A phenylalanine in a loop rich in small, polar residues marks this site on a haem-binding domain-containing protein from Flavobacterium. The binder is a nanobody of 122 residues, numbered sequentially along its chain, as is the target.

Target sequence: MTRKLKKIALVFFLMFVAIQFYQPKQNVSSSFDIGKNFANNYKVPPKILNSLQKACYDCHSNTTKYLWYDYIQPARLFVESHIKNGKEELNFNEFATYSNRKQQSKLEAISREIKSGTMPLSSYTQLHQDAILDETQKQEIISWIEQTINKE

Starting nanobody: QVQLVESGGGLVQAGGSLRLSCAASGSLLGLDSMGWYRQAPGKQRELVAVIDYAGGLEYADSVEGRSTISSDNAKNTVYLQLSSLKPEDTAVYYCNARLPGLFFGDDYYDYWGQGTQVTVSS

Backbone model:
């Protein structure tokens, strides 16, 4: 019994070590594209932009700020899947490439997800407490979005 | 490794303008920010203008309204346009690039150029 458990544990340990060699490409960029990004095209106030960066940009931009456990499999794959899905839904660095209608829809979606508390995800904020939006930050973001939508 | 080369400094009369250039070479993957700092004789290095990966812009109060930071991604170059120059703007201007450290997420390495002298005569 004990010898079988030691052999099973060794196999799992060796498999765990082996999967660490699979490291998909990181979500990082080597340049800034001022013409496409959300911040410059909407002249987002610095306070609003800072809140959005902390709460949203790891999964919704071309650059993720990785933490040490983001490099360890199988978490590595989980993180990249969330980034891929988040960027497909909304990419703040490529926002201006969206049609005007899509930009309006995404602005409304940002406001709705913040109001409902659906974003940022609770699993994310448990590890990134600075991503938690307080009520003042939420209202500032929501108010700015509403003002921006009313301009057309 | 990242190397930054500044250019565009020199002697200019008060009220004049200069355009500083910073050409970056090497790996810029994960680039967090690029910008300009300056150091006058006997003073600490201070921020002048910075742009980050989200498009955030920061200018020192002393140059606000007189400076513009911009970039040319095709040349990996960041520019600082200074206008209405004052003798107080006399300093060595340094290009900075901030990249994530090798070690775990919350560390950043700052890379600096050698600096370019800007001298504003009265």

That phenylalanine, target Phe32, initially lies against binder Leu31, Ile51, Tyr53 and Asn73. The binder's CDR1 loop pairs backbones with target Ser29, CDR2 reaches helical Gln53 and Tyr57, and CDR3 meets Lys65 and Tyr66. All structures and binding outcomes here are computational estimates, and none has been measured. Each variant carries swaps in the parent sequence, meaning the best binder so far.

## Variant 1

Against the target, the Asp52Glu and Tyr108Phe variant is predicted to perform far worse than the parent sequence. Binder Asp52 only grazes target Phe32 and Gln53, whereas Tyr108 hydrogen-bonds to target Lys65. Phenylalanine lacks the hydroxyl for that bond, a plausible cost, but the variant has no reliable modelled pose and the swaps cannot be separated.

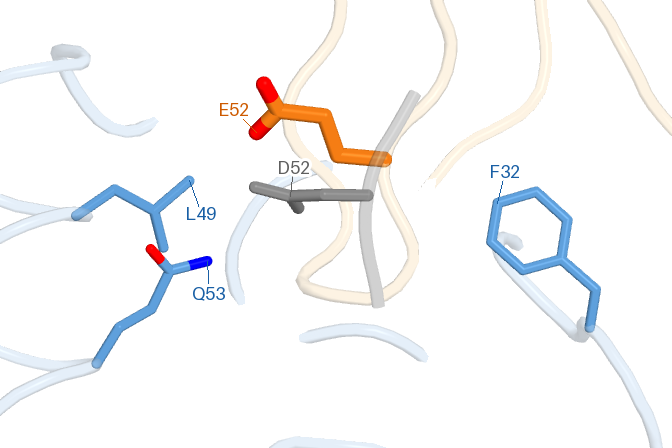
Asp52Glu near target Phe32, Leu49 and Gln53, with the old side chain gray, the new one orange and target residues blue. In every panel, a dashed line is a polar contact in that particular model; only those that persist from model to model count as bonds in the text.

## Variant 2

Relative to the parent sequence, Ser33Leu and Asp107Glu make the predicted interaction stronger. Binder position 33 brushes target Phe32 before and after, and neither acid at 107 holds a steady contact. Neighbouring binder Met34 now packs against Phe32, so the benefit may be indirect. Both swaps are carried forward.

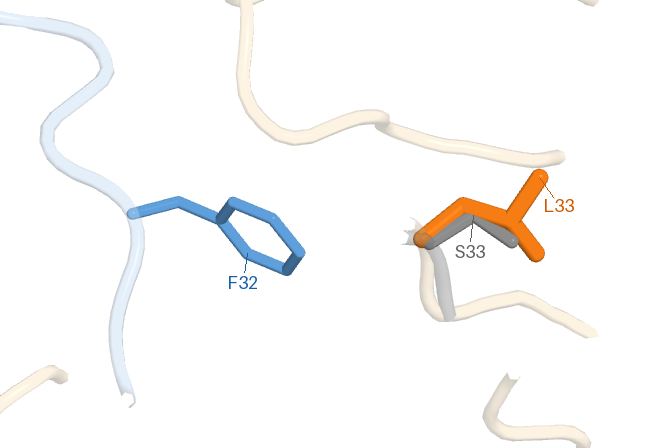
Ser33Leu beside target Phe32.

## Variant 3

Once Ala54Ile, Leu57Ser, Gly105Met and Asp106Leu are introduced, the computed interaction weakens sharply. No dependable pose emerges. Of the four binder residues replaced, only Ala54 is well packed, against target Gln53 and Tyr57. A branched side chain may crowd that helix, though the other swaps could also contribute.

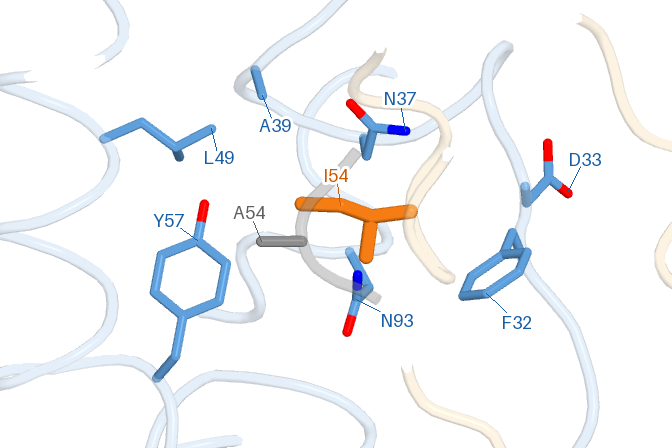
Ala54Ile, laid onto the earlier pose, near target Phe32, Asn37 and Tyr57.

## Variant 4

If Leu29Arg, Leu31Ile, Leu33Ser and Asp52Thr are made, the binder is expected to bind better. Its Arg29 keeps the packing on target Val28 and adds a hydrogen bond to Gln26, something leucine's side chain cannot offer. Binder Ile31 retains target Phe32 but gives up Ser29 and Ser30, while Ser33 and Thr52 touch the target only lightly.

The pose shifts. Binder Tyr53 leaves target Tyr57, gaining a hydrogen bond to Ser29 and packing on Ser29 and Ile34, and binder Asp32 loses its salt bridge to target Lys65. The gain belongs to the four swaps together, and all enter the parent sequence.

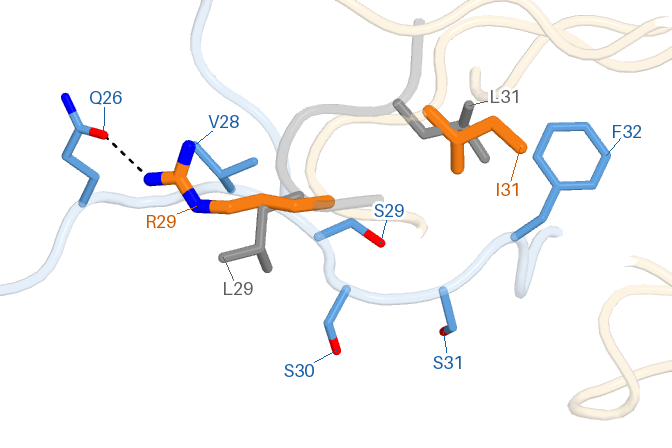
Leu29Arg and Leu31Ile along target Gln26, Val28, Ser29 and Phe32.

## Variant 5

For binding to the target, Asp32Tyr, Ile51Leu, Gly56Trp and Phe104Tyr are predicted to be harmful. Binder Tyr32 gains a hydrogen bond to target Gln53, Trp56 packs on target Pro46 and Leu49, and Leu51 preserves the contacts of isoleucine. However, Tyr104 loses phenylalanine's packing on target Trp68 and Tyr71, and binder Tyr53 releases target Ser29 and Phe32. These losses apparently outweigh the added contacts, and the parent sequence stands.

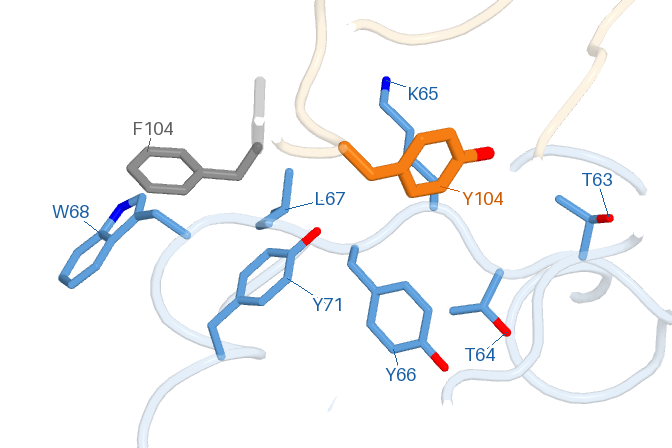
Phe104Tyr near target Tyr66, Trp68 and Tyr71.

## Variant 6

Following Leu28Phe, Met34Asn, Tyr53Glu and Gly55Ser, the target is expected to be bound far worse than by the parent sequence. Binder Tyr53 spans target Ser29, Phe32, Ile34, Asn37, Thr63 and Asn93, but glutamate reaches only the last two. Losing the broad ring is the likeliest cause. Binder Phe28 moves from target Ser31 to Ser30, Asn34 still meets Phe32, and Ser55 remains peripheral.

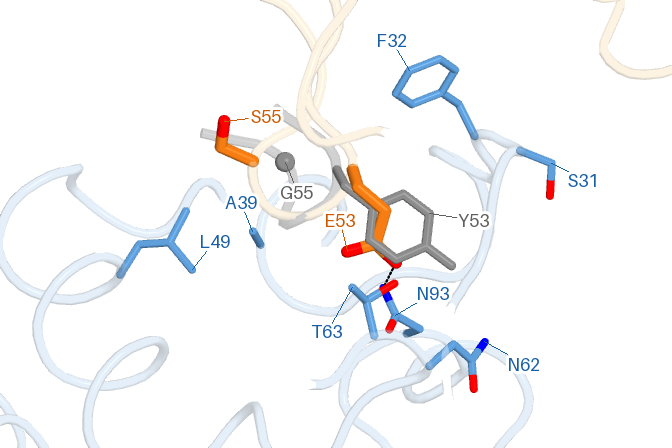
Tyr53Glu and Gly55Ser among target Phe32, Leu49, Thr63 and Asn93.

## Variant 7

Against the target, the Ser33Gly, Ile51Ala, Phe104Ile and Asp106Glu variant is predicted to perform on par with the parent sequence. Binder Ala51 loosens its hold on target Phe32 and Ile34, Ile104 scarcely reaches target Tyr71, and Glu106 loses aspartate's salt bridge to target Lys65. Gly33 stays marginal. Binder Asn73 gains a hydrogen bond to target Asp33, but the contacts do not fully explain this tolerance. None of the swaps is retained.

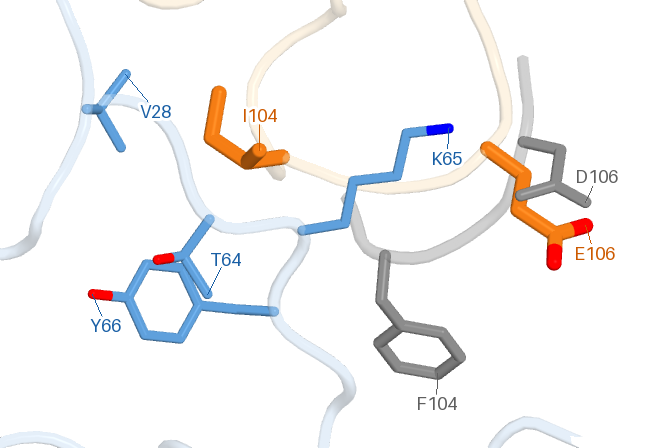
Phe104Ile and Asp106Glu near target Lys65 and Tyr66, with the old binder laid onto the new pose.

## Variant 8

Relative to the parent sequence, Gly30Tyr, Ile31Glu, Tyr53His and Gly105Ser make the predicted interaction much weaker. No credible pose is found. Binder Gly105 is peripheral, but Gly30 pairs backbones with target Ser29, and Ile31 and Tyr53 both cover target Phe32. A charge beside that nonpolar ring, a smaller ring at 53 or bulk at 30 could each be costly.

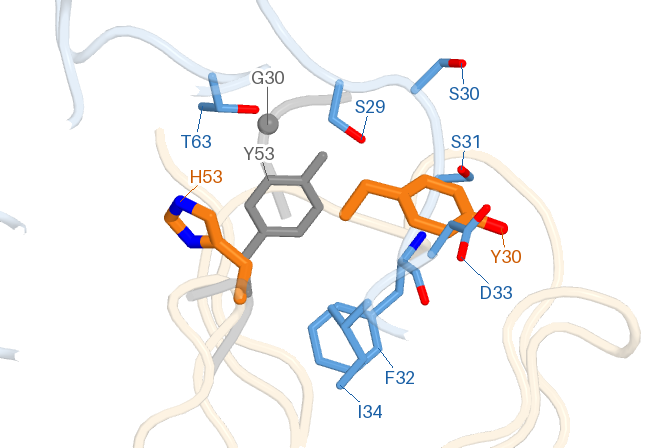
Tyr53His and Gly30Tyr, laid onto the earlier pose, beside target Ser29, Phe32 and Ile34.

## Variant 9

Once Leu28Phe, Arg29Ala, Ile31Leu and Tyr53Arg are introduced, the modelled interaction weakens greatly. The variant cannot be placed with confidence. All four binder positions touch the target stretch from Gln26 to Phe32. Alanine cannot reproduce the side-chain hydrogen bond of Arg29, and flexible, charged arginine is probably a poor substitute for the Tyr53 ring.

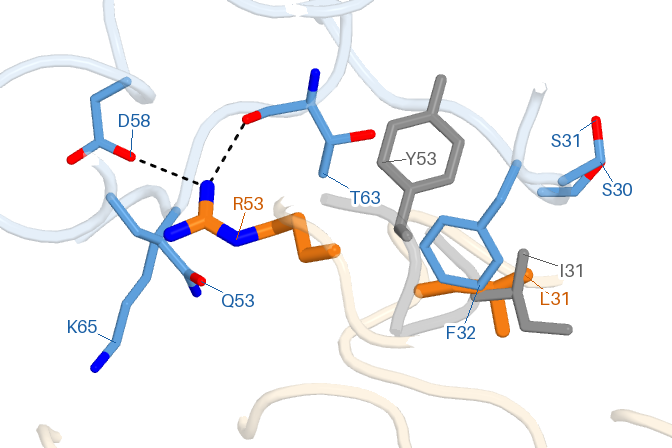
Tyr53Arg and Ile31Leu near target Phe32, Gln53, Asp58 and Lys65.

## Variant 10

If Met34Leu and Arg98Lys are made, the binder is expected to bind about equally well. Its Leu34 packs on target Phe32 as methionine does, and neither basic residue at 98 makes a lasting contact. Both swaps conserve the local chemistry, and the parent sequence stays unchanged.

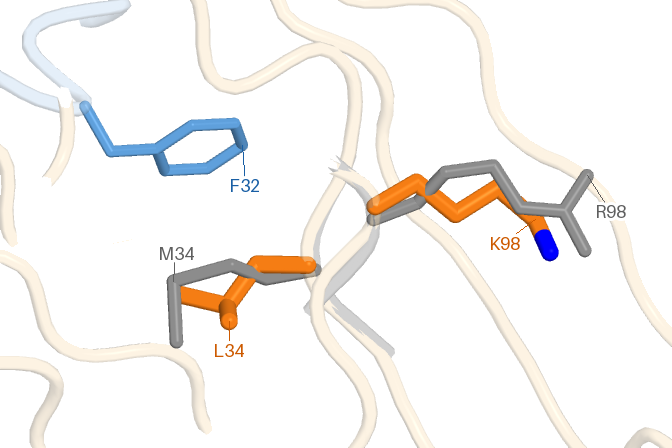
Met34Leu and Arg98Lys, with target Phe32.

## Variant 11

For binding to the target, Ile31Asn, Met34Ile, Gly55Met and Gly56Asn are predicted to be very harmful. No trustworthy pose remains to inspect. Asparagine at binder position 31 would put a polar amide against target Phe32, whose neighbour at binder position 34 also changes shape. The two binder glycines skim target Leu49 and may provide a turn that larger residues strain.

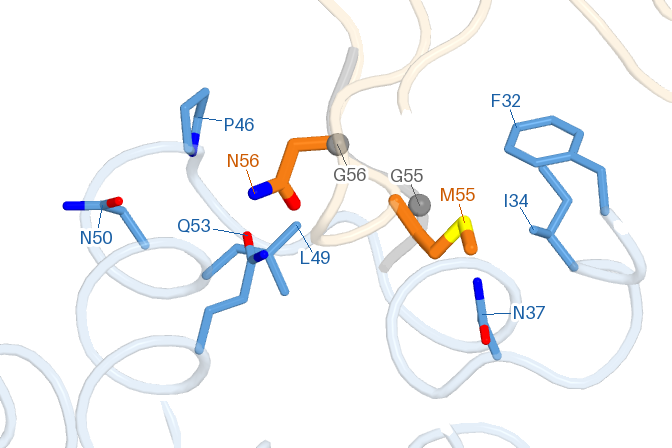
Gly55Met and Gly56Asn, laid onto the earlier pose, near target Asn37, Pro46 and Leu49.

## Variant 12

Following Ile31Leu, Thr52Asp and Gly101Asn, the target is expected to be bound worse than by the parent sequence. Binder Leu31 still packs on target Phe32, Asp52 gains a hydrogen bond to target Gln53, and position 101 stays clear. Yet binder Tyr53 abandons target Ser29 and Phe32 for Tyr57 and Lys65, and binder Asp32 regains its salt bridge. Restoring the starting residues at 31 and 52 seems to partly restore the earlier, less favorable arrangement.

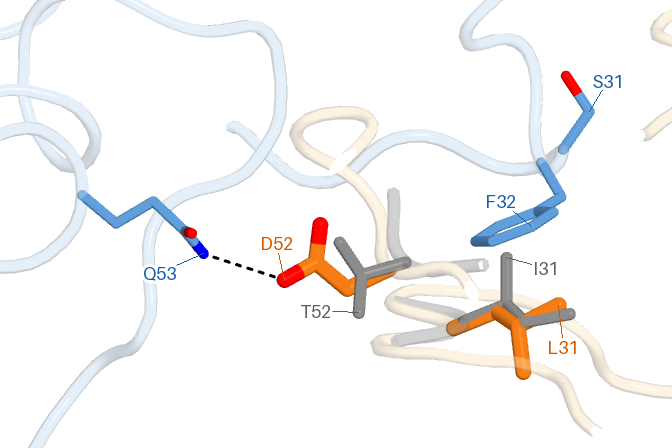
Thr52Asp and Ile31Leu beside target Ser31, Phe32 and Gln53.

## Variant 13

Against the target, the Gly30Pro, Ile31Ala and Phe104Leu variant is predicted to perform far worse than the parent sequence. Its pose is too uncertain to read. Proline constrains the binder backbone and lacks an amide hydrogen, which could disrupt pairing with target Ser29, while alanine offers target Phe32 little surface. Leu104 is a weaker suspect, since Variant 7 tolerates an aliphatic residue there.

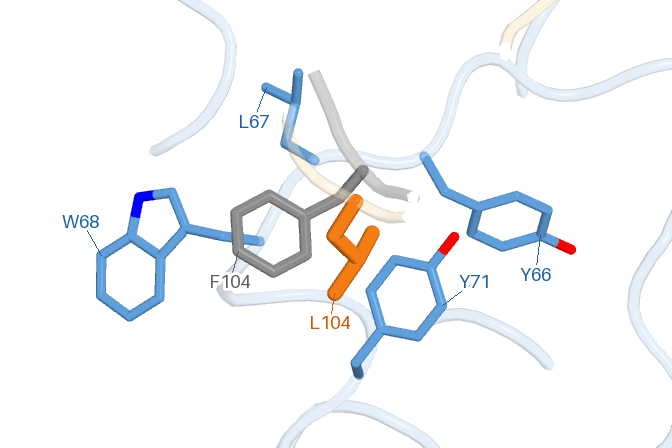
Phe104Leu, laid onto the earlier pose, near target Tyr66, Leu67, Trp68 and Tyr71.

## Variant 14

Relative to the parent sequence, Ile51Phe, Thr52Ser and Gly56Ser make the predicted interaction much weaker. Binder Phe51 still packs on target Phe32 and Ile34, and both serines make only glancing contact. Binder Tyr53 loses target Ile34, and a hydrogen bond to the Phe32 backbone passes from binder Asn76 to Asn73. Crowding by the new ring is possible, but these modest changes do not explain so large a loss.

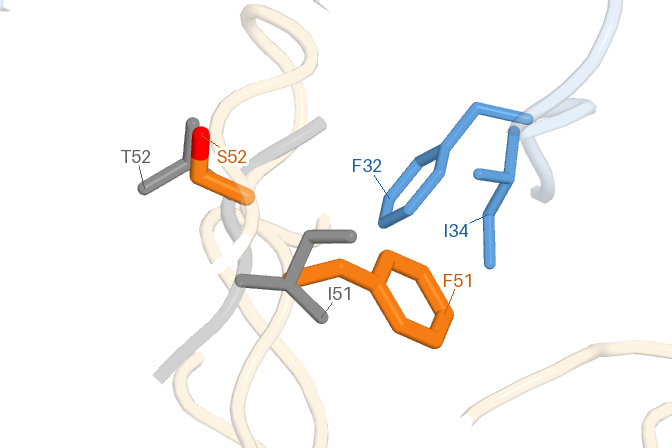
Ile51Phe and Thr52Ser beside target Phe32 and Ile34.

## Variant 15

Once Leu28Ile, Gly30Ala, Ala54Arg and Asp106Leu are introduced, the computed interaction weakens markedly. Binder Arg54 adds a salt bridge to target Asp58 and a hydrogen bond to the Gln53 backbone, while Leu106 trades the salt bridge with target Lys65 for packing on Trp68. The pose shifts, however: binder Ile28 loses its packing on target Ser31, and both Ala30 and Tyr53 lack the former hydrogen bonds to target Ser29. The new contacts apparently cannot compensate.

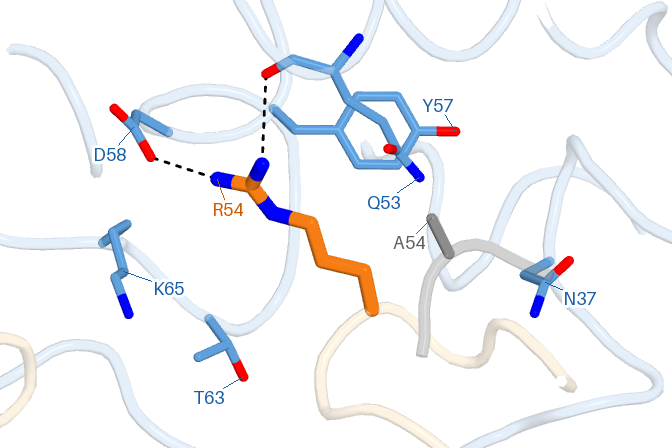
Ala54Arg near target Gln53, Tyr57 and Asp58.

## Variant 16

If Leu28Ile and Ile31Leu are made, the binder is expected to bind far worse. Its Ile28 merely skims the loop where leucine packs on target Ser31. Binder Leu31 keeps target Phe32, but Tyr53 again leaves target Ser29 and Phe32 for Tyr57. Variant 12 shares both Ile31Leu and this movement, suggesting that branching at 31 helps position Tyr53.

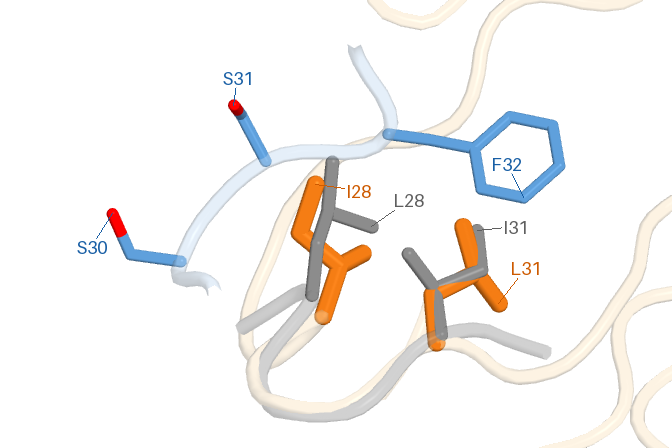
Leu28Ile and Ile31Leu along target Ser30, Ser31 and Phe32.

## Variant 17

For binding to the target, Met34Leu, Leu102Arg and Phe104His are predicted to be beneficial. Binder Leu34 keeps target Phe32, and previously unengaged position 102 gains a backbone hydrogen bond with target Tyr71. Binder His104 leaves target Trp68 and Tyr71 to pair backbones with Tyr66 and pack on Leu67. Binder Phe103 takes over Trp68, and Tyr108 bonds to target Lys65. Because the Met34Leu pair in Variant 10 is neutral, the rearranged CDR3 probably supplies the gain. All three swaps are carried forward.

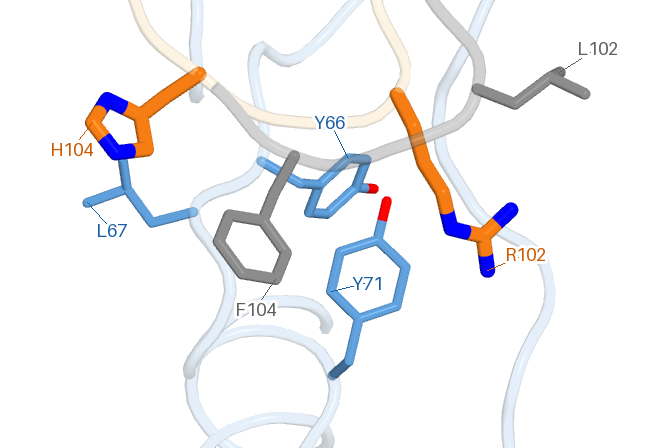
Phe104His and Leu102Arg near target Tyr66, Leu67 and Tyr71, with the old binder laid onto the new pose.

## Variant 18

Following Ala54Pro, Gly55Glu and Tyr108Ser, the target is expected to be bound far worse than by the parent sequence. No convincing pose is obtained. Proline may disturb the backbone hydrogen bond between binder Ala54 and target Asn37, glutamate brings charge near target Ala39 and Leu49, and serine is probably too short to reach target Lys65.

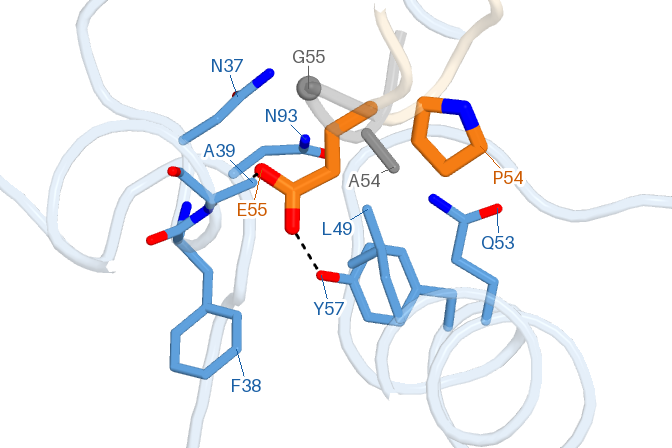
Gly55Glu and Ala54Pro near target Asn37, Ala39, Leu49 and Tyr57.

## What the site favors

Variant 17 is the best design overall, predicted to bind far better than the start, with a moderately confident interface. It carries Leu29Arg, Leu31Ile, Met34Leu, Asp52Thr, Leu102Arg, Phe104His and Asp107Glu.

Final nanobody: QVQLVESGGGLVQAGGSLRLSCAASGSLRGIDSLGWYRQAPGKQRELVAVITYAGGLEYADSVEGRSTISSDNAKNTVYLQLSSLKPEDTAVYYCNARLPGRFHGDEYYDYWGQGTQVTVSS

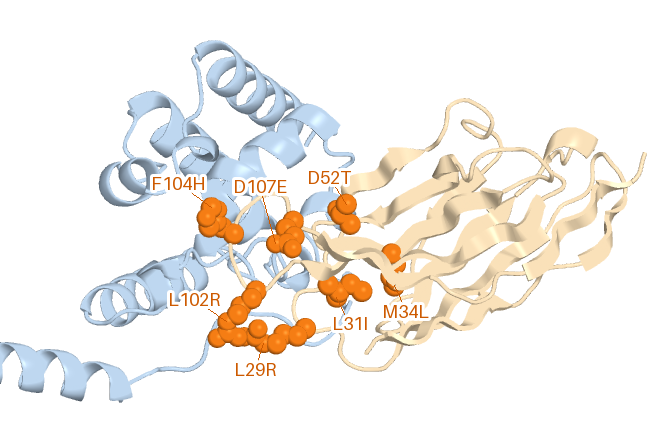
The final complex, with the target pale blue, the binder pale orange and side chains that differ from the start as orange spheres.

The predictions favor a largely nonpolar enclosure for target Phe32, built from binder Ile31, leucine or methionine at 34, Ile51, Tyr53 and framework Val78, with Asn76 bonding to its backbone. Binder Tyr53 appears best placed when it also hydrogen-bonds to target Ser29. Along the same target loop, the favored binder has Leu28, a long hydrogen-bond donor at 29 for Gln26, and glycine at 30 for backbone pairing. Beside the target helices, it keeps small residues at 54 to 56.

At the second patch, the models favor binder Phe103 against target Leu67, Trp68 and Tyr71, flanked by backbone bonds at Arg102 and His104, with the Tyr108 hydroxyl meeting target Lys65.

Since swaps come in groups, the cautions are inferences. The predictions argue against replacing binder Tyr53 or Ile31, enlarging positions 30 and 54 to 56, and adding salt bridges or bulky contacts at the expense of the fit around target Ser29 and Phe32.